Mutating a minibinder against a bacterial DUF4276 family protein

The target was a bacterial protein of the DUF4276 family, possibly a single domain of it, and the binder was a 63-residue miniprotein.

Target sequence: MSKIPKKIGIIAEDESDVEAIRELIKRITGKNNIGFKHFVGRGCGKIKRKADDWATQLKKRGCSVLILIHDLDRNKYEDLYDIIHKSIHPFVISKTLINIPTEEMEAWFLADEKGIKSALNLRKAPKKYHHPETIKSPKEVLGNEIEKASNNSKIYLNTKHNLLIAKAIDIDIVKSKCKSFKALHEFVIDSKI

Starting binder sequence: MSIRRLLRYIVEKGGGPISDDELRELVDAYEEFIGSGDSDPAVRLRARRKFLRLARRFYRRLQ

Predicted structure:
Amino acid sequence: MSKIPKKIGIIAEDESDVEAIRELIKRITGKNNIGFKHFVGRGCGKIKRKADDWATQLKKRGCSVLILIHDLDRNKYEDLYDIIHKSIHPFVISKTLINIPTEEMEAWFLADEKGIKSALNLRKAPKKYHHPETIKSPKEVLGNEIEKASNNSKIYLNTKHNLLIAKAIDIDIVKSKCKSFKALHEFVIDSKI
Amino acid sequence: MSIRRLLRYIVEKGGGPISDDELRELVDAYEEFIGSGDSDPAVRLRARRKFLRLARRFYRRLQ
Repeated sequence: MSKIPKKIGIIAEDESDVEAIRELIKRITGKNNIGFKHFVGRGCGKIKRKADDWATQLKKRGCSVLILIHDLDRNKYEDLYDIIHKSIHPFVISKTLINIPTEEMEAWFLADEKGIKSALNLRKAPKKYHHPETIKSPKEVLGNEIEKASNNSKIYLNTKHNLLIAKAIDIDIVKSKCKSFKALHEFVIDSKI
Repeated sequence: MSIRRLLRYIVEKGGGPISDDELRELVDAYEEFIGSGDSDPAVRLRARRKFLRLARRFYRRLQ
């Protein structure tokens, strides 16, 4: 039988990023039978140092697709991409994406204020952002918007709230506003998961 | 320092010394306290005390 689930490896800076990416991949593909393996490397140097070893381990564990996600964090895109690319090239997993949210993954969530309202059952919708990838500190902005829209009854905690928001955001809205998310979406579709 | 600013400080600085489960517990205690607005005064006082005990414990750990 050829119904063995695809296994996707994820390398990220923290667990909340992994949980959000897993949810978004399931939603993009419409599939629930996807296997996931991951490594988390807190601190910007950790991923650059360990990425090749972790990619090798993910391949050994049967991953046929690799997504390495790393926030831009005000670096020059080309410089960060080149450092990460050098650390894992040549790719041991041929279907590999280096994905760099601008400036942080939380910018994707700020693309859909109605999705945030629904996800967290807020009294009112947060502010609408037309160009979320221009926000210098999206995590801080998201936290402020959640606190305001909840009349200070909620305090943003990414490990609690990011998965809830990832389940509710409108994929097409985020794709239209966020180039880094569009790149993830296209990669996931092209990988035929 | 206000209750909200204390909580935000702990959440922003807590990674590592304070586990994700502990931060969740603190945020849940805050929401329970805020949601106790018109409850029996004794219920509200207990919710406030629970939140402040956690917040003070975690704040000390960050010092």

The site centred on a target loop running from Asn152 to Leu157, flanked by helices bearing Glu147 on one side and Thr159, Lys160 and His161 on the other. The binder's first helix faced Glu147, Asn152 and Ile155, while its second lay along the loop and reached Lys160. All structures and outcomes here were computed, and none was tested experimentally. Each variant was compared with its parent, the best design up to that point.

1. Per the model, R4P probably left recognition of the target intact. Arg4, in the binder's first helix, had rested against the target's Asn152, whereas proline made no lasting contact. The arginine therefore seemed dispensable, and proline may have been tolerated because it disturbs a helix least near its start. The parent was kept.

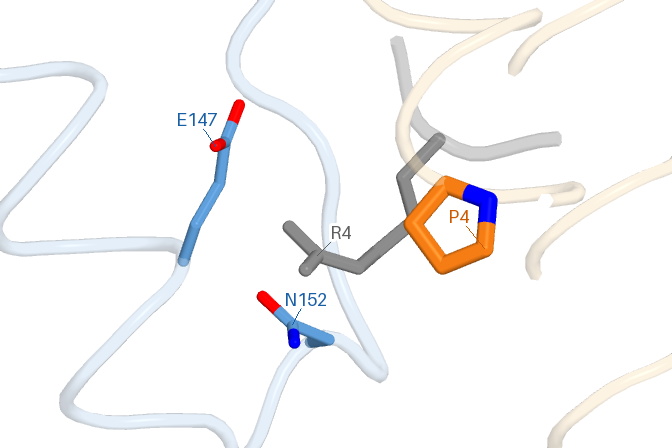
R4P near the target's Glu147 and Asn152, with the old side chain in gray, the new one in orange and target residues in blue. Dashes in these pictures mark polar contacts in a single prediction; some don't hold up in repeat predictions, and the text doesn't count them.

2. Y30E, within the binding region, was predicted to disfavor binding strongly. Tyr30, in the binder's second helix, had hydrogen-bonded to the backbone of the target's Asn152 and lain against Ser153 and Ile155. With glutamate, the binder could not be placed reliably. A shorter, charged side chain presumably replaced neither the ring's flat surface nor its hydroxyl donor.

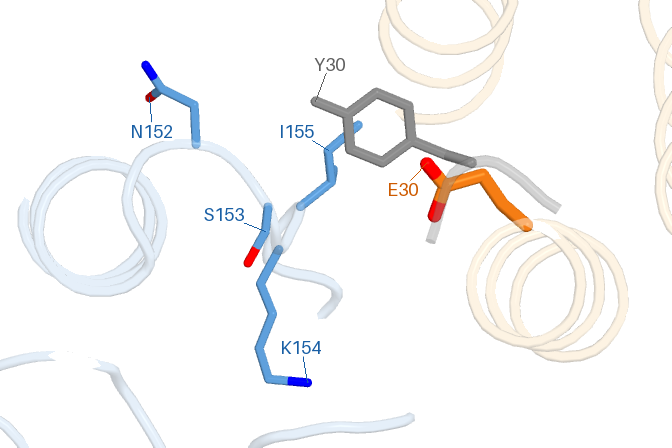
Y30E with the target's Asn152, Ser153, Lys154 and Ile155.

3. With Y30R+I34A in place, the binder was predicted to underperform the parent. The mutations removed both the binder's tyrosine ring and Ile34, which had touched the target's Ser153 one helical turn later. The resulting pose was uncertain. Poorer coverage of the loop was a plausible cause, but this variant alone could not apportion the loss.

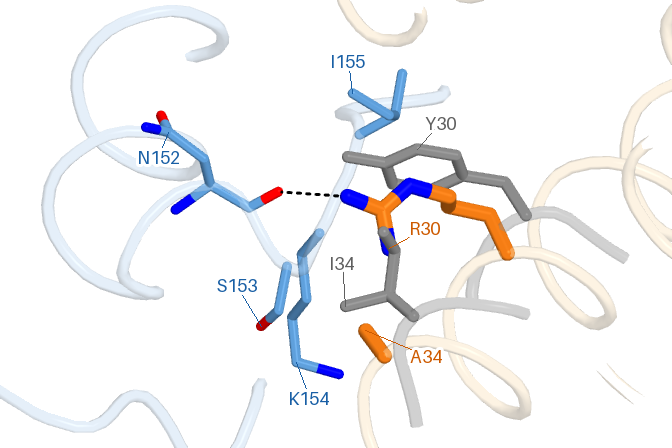
Y30R+I34A with the target's Asn152, Ser153, Lys154 and Ile155.

4. In the R8V variant, the binder's predicted hold on the target was weaker. Arg8, in the first helix, had formed a salt bridge with the target's Glu147 and a hydrogen bond with Asn144. Valine is too short and nonpolar to do either, which probably explained the decline, although no dependable pose emerged to confirm it.

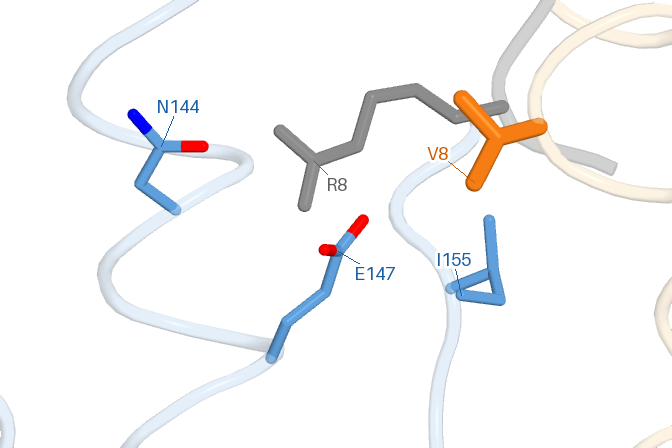
R8V with the target's Asn144, Glu147 and Ile155.

5. Per the model, Y30K probably impaired recognition severely, and it left the binding arrangement unresolved. Lysine can donate hydrogen bonds, but its flexible chain offers no broad face to the target's Ser153 and Ile155. With both charges now faring badly, the loss of the binder's tyrosine seemed to matter more than the sign of its replacement.

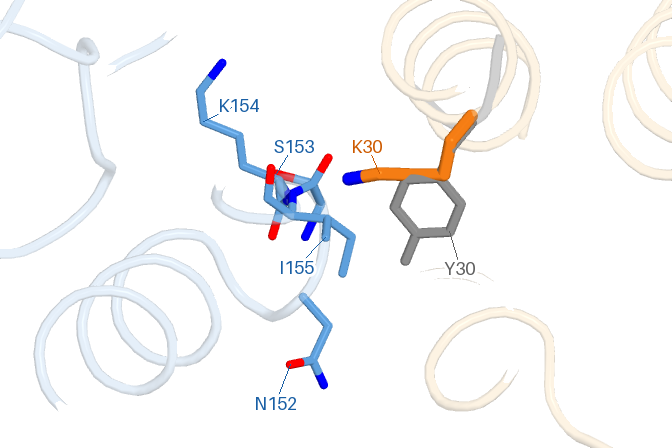
Y30K, laid onto the parent's pose, with the target's Asn152, Ser153, Lys154 and Ile155.

6. R4N, in the first helix, was predicted to disfavor binding. The binder's Arg4 had touched the target's Asn152, and the asparagine variant had no trustworthy pose. Since proline had given up that contact without penalty, the contacts did not explain this result. The parent stayed unchanged.

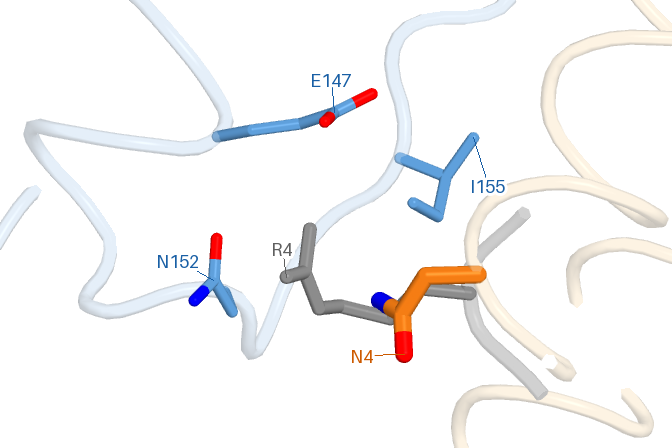
R4N with the target's Glu147, Asn152 and Ile155.

7. With Y30R alone in place, the binder fell short of the parent in the prediction, and its placement was again uncertain. Replacing Tyr30 was thus enough to cause a loss without I34A. Arginine cost less than glutamate or lysine, perhaps because its flat guanidinium group partly mimics a ring against the target loop.

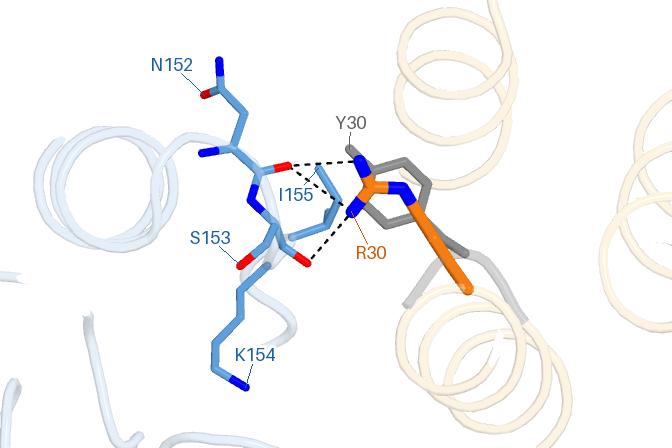
Y30R with the target's Asn152, Ser153, Lys154 and Ile155.

8. In the L7M+R24E variant, the modelled hold on the target was far weaker, with no well-defined pose. The binder's Leu7 had leaned on the target's Ile155, and its Arg24 had lain alongside Lys160. Methionine changed the shape of a hydrophobic contact, while glutamate shortened a side chain and reversed its charge. Neither was tested alone, but adding an acid near Lys160 evidently did not guarantee a gain.

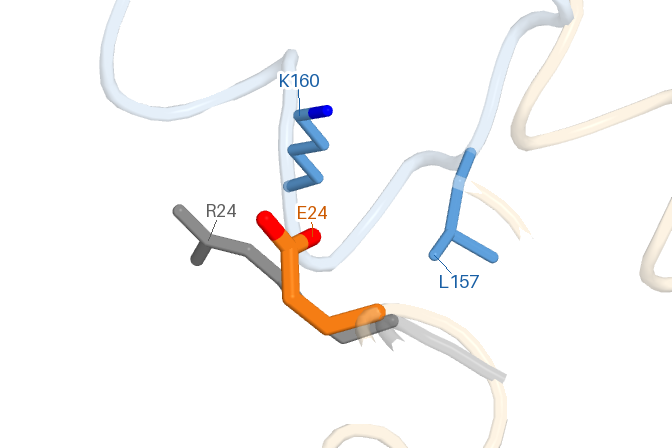
R24E, laid onto the parent's pose, with the target's Leu157 and Lys160.

9. Per the model, L7F+V27M probably impaired recognition greatly. The binder's Leu7 and Val27 had met the target's Ile155 and Leu157, respectively. Both replacements were hydrophobic but larger, and the complex could no longer be modelled with confidence. Crowding of a snug patch was a reasonable inference, though either mutation could have been responsible.

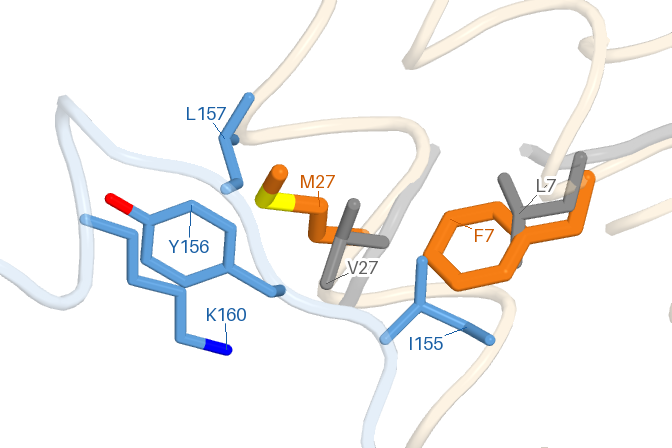
L7F+V27M, laid onto the parent's pose, with the target's Ile155, Tyr156, Leu157 and Lys160.

10. R4A, within the binding region, was predicted to favor binding. Alanine kept the contact with the target's Asn152, and two hydrogen bonds appeared elsewhere, from the binder's Arg8 to Asn152 and from its Glu31 to His161. A small residue that favors helices may have let the binder settle better, an advantage that neither proline nor asparagine would offer. This variant became the parent.

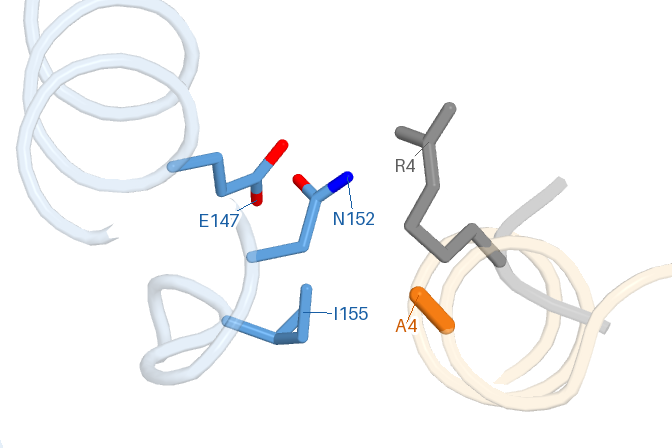
R4A with the target's Glu147, Asn152 and Ile155.

11. With L23A+V27E in place, the binder was predicted to trail the new parent by a wide margin, and no reliable pose was found. Leu23 and Val27, one turn apart in the second helix, had both pressed against the target's Leu157. Shrinking one and charging the other probably dismantled this hydrophobic contact, although their separate costs remained unknown.

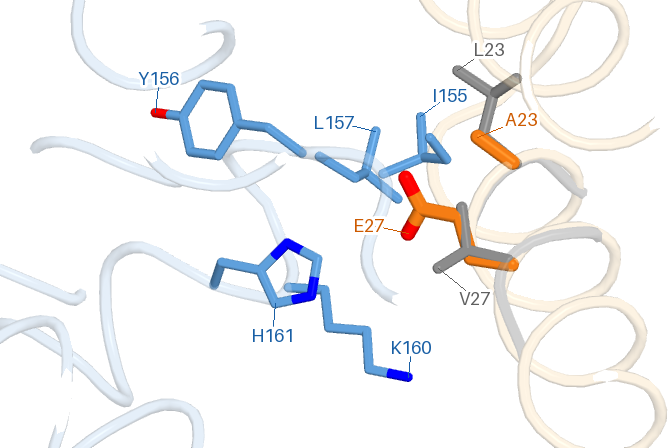
L23A+V27E, laid onto the parent's pose, with the target's Ile155, Tyr156, Leu157, Lys160 and His161.

12. In the V27T variant, the computed hold on the target was weaker. Threonine, similar in shape to valine, still touched the target's Leu157 and added a hydrogen bond to Lys160. However, the binder's Glu31 lost its bond to His161, and its Arg8 switched from Asn152 back to Asn144. The new hydrogen bond apparently did not repay these shifts or the cost of placing a hydroxyl beside leucine.

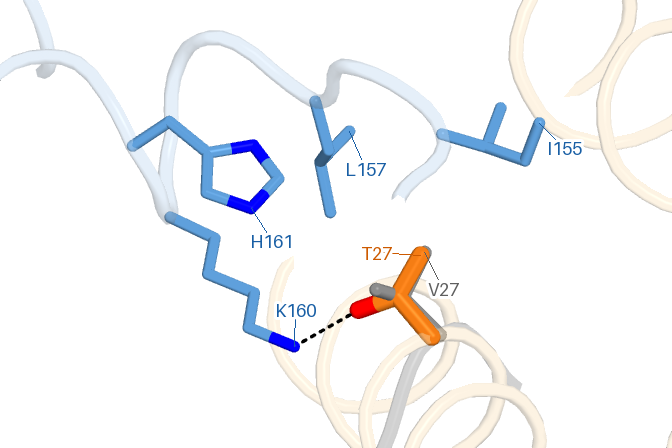
V27T with the target's Ile155, Leu157, Lys160 and His161.

13. Per the model, V11I probably impaired recognition. Val11, in the binder's first helix, had only grazed the target's Tyr156 and Leu157, and isoleucine added a similarly faint contact with Ile155. Meanwhile, the binder's Arg8 lost its hydrogen bond to Asn152, and its Tyr30 lost contact with Ser153. The extra methylene may have nudged this parent out of position, and the mutation was not kept.

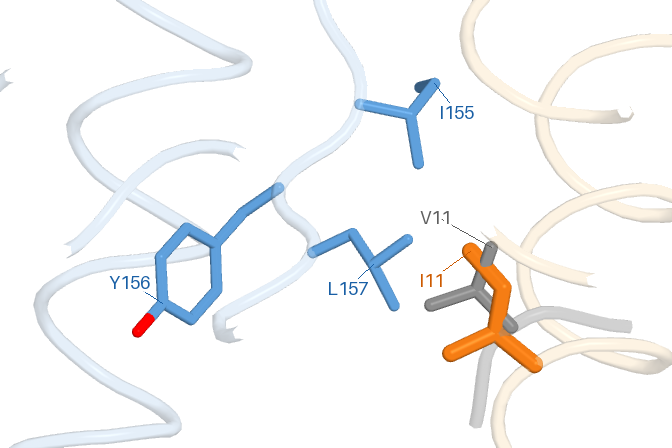
V11I with the target's Ile155, Tyr156 and Leu157.

14. R8K, within the binding region, was predicted to favor binding. The binder's arginine had paired with the target's Glu147, hydrogen-bonded to Asn152 and touched Ile155. Lysine kept the salt bridge and also lay against Glu147, without the other two contacts. Taken with R8V, this suggested that a positive charge able to reach Glu147 mattered most, though the contacts did not fully explain lysine's advantage. The new parent carried R4A+R8K.

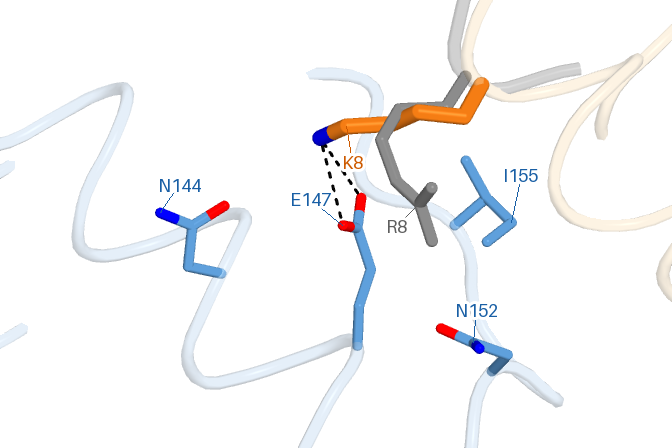
R8K with the target's Asn144, Glu147, Asn152 and Ile155.

15. With V11I+I34M in place, the binder was predicted to outperform the parent. Ile11 met the target's Leu157, as Val11 did in this parent, and Met34 took over the contact with Ser153, while the binder's Ala4 drew away from Asn152. Flexible methionine may have fitted the loop better. Yet I34M was never tested alone, and V11I had been unfavorable only before R8K was introduced, so neither could be given the credit. Both were carried forward.

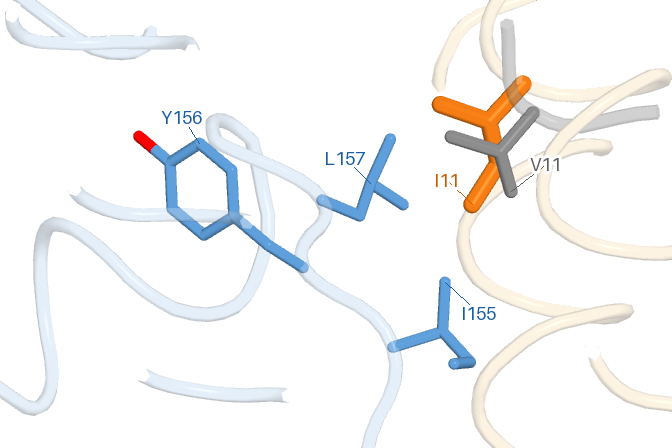
V11I with the target's Ile155, Tyr156 and Leu157.

16. In the G15R variant, the predicted hold on the target was essentially unchanged. Gly15, in the loop between the binder's first two helices, had made no persistent contact, and arginine merely brushed the target's Asn158. The long side chain probably stayed mostly in solvent. The parent was retained.

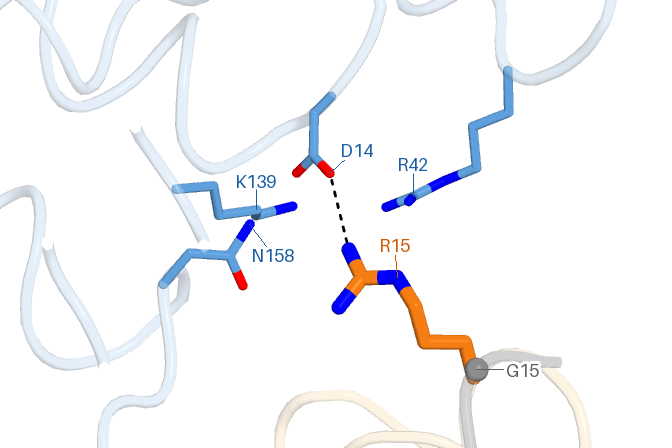
G15R with the target's Asp14, Arg42, Lys139 and Asn158.

17. Per the model, G35A probably left recognition intact. At this position in the binder's second helix, neither glycine nor alanine engaged the target steadily. Alanine generally stabilizes helices relative to glycine, but no benefit showed here, and the mutation was not adopted.

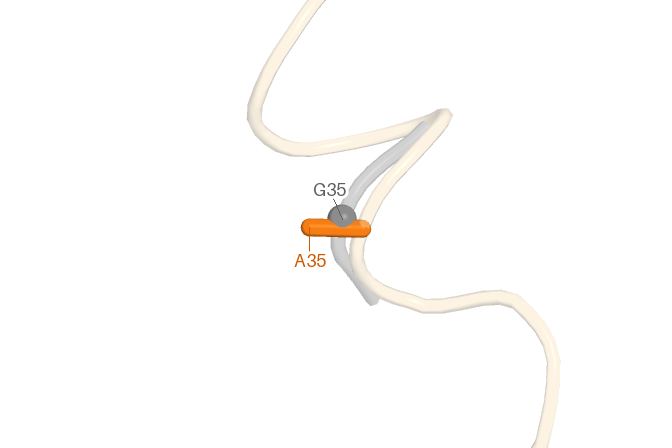
G35A, with no target residue close enough to be drawn.

The best design overall was variant 15, carrying R4A+R8K+V11I+I34M. It was predicted to bind far better than the starting design, and its interface was modelled with confidence.

Final binder sequence: MSIARLLKYIIEKGGGPISDDELRELVDAYEEFMGSGDSDPAVRLRARRKFLRLARRFYRRLQ

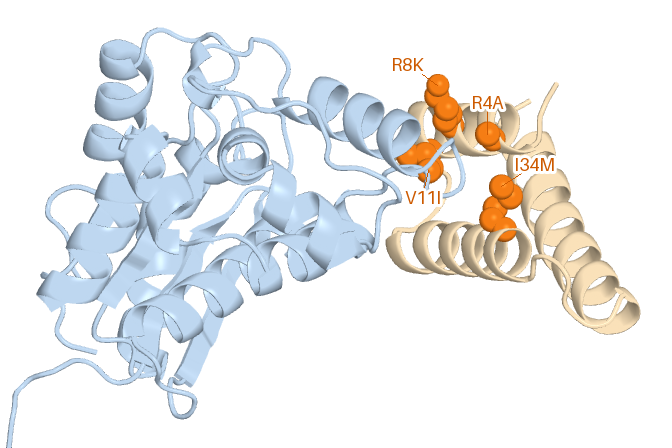
The final complex, with the target in pale blue, the binder in pale orange and the side chains that differ from the start as orange spheres.

For this target, the predictions favored a close hydrophobic fit around its Ile155 and Leu157. The binder's Leu7 covered the first, and its Ile11, Leu23 and Val27 covered the second. They also favored tyrosine at binder position 30, spanning the target's Ser153 and Ile155 while bonding to the Asn152 backbone, with nonpolar Met34 beside Ser153. Alanine was the best residue tried at binder position 4, and lysine the best at position 8, where it paired with Glu147 and, in the final model, touched Ile155.

Acidic binder residues met the target's basic side chains in that model: Asp20 paired with Arg42, Asp28 with Lys160, and Glu31 with Lys154 and Lys160 while also hydrogen-bonding to His161. These three were never mutated, so their individual worth remained untested.

The predictions argued against charged replacements for the binder's Tyr30, a short uncharged residue at position 8, asparagine at position 4 and a polar residue at position 27. Paired mutations involving Leu7, Leu23 or Val27 were especially costly, while the changes tried at positions 15 and 35 offered no predicted gain.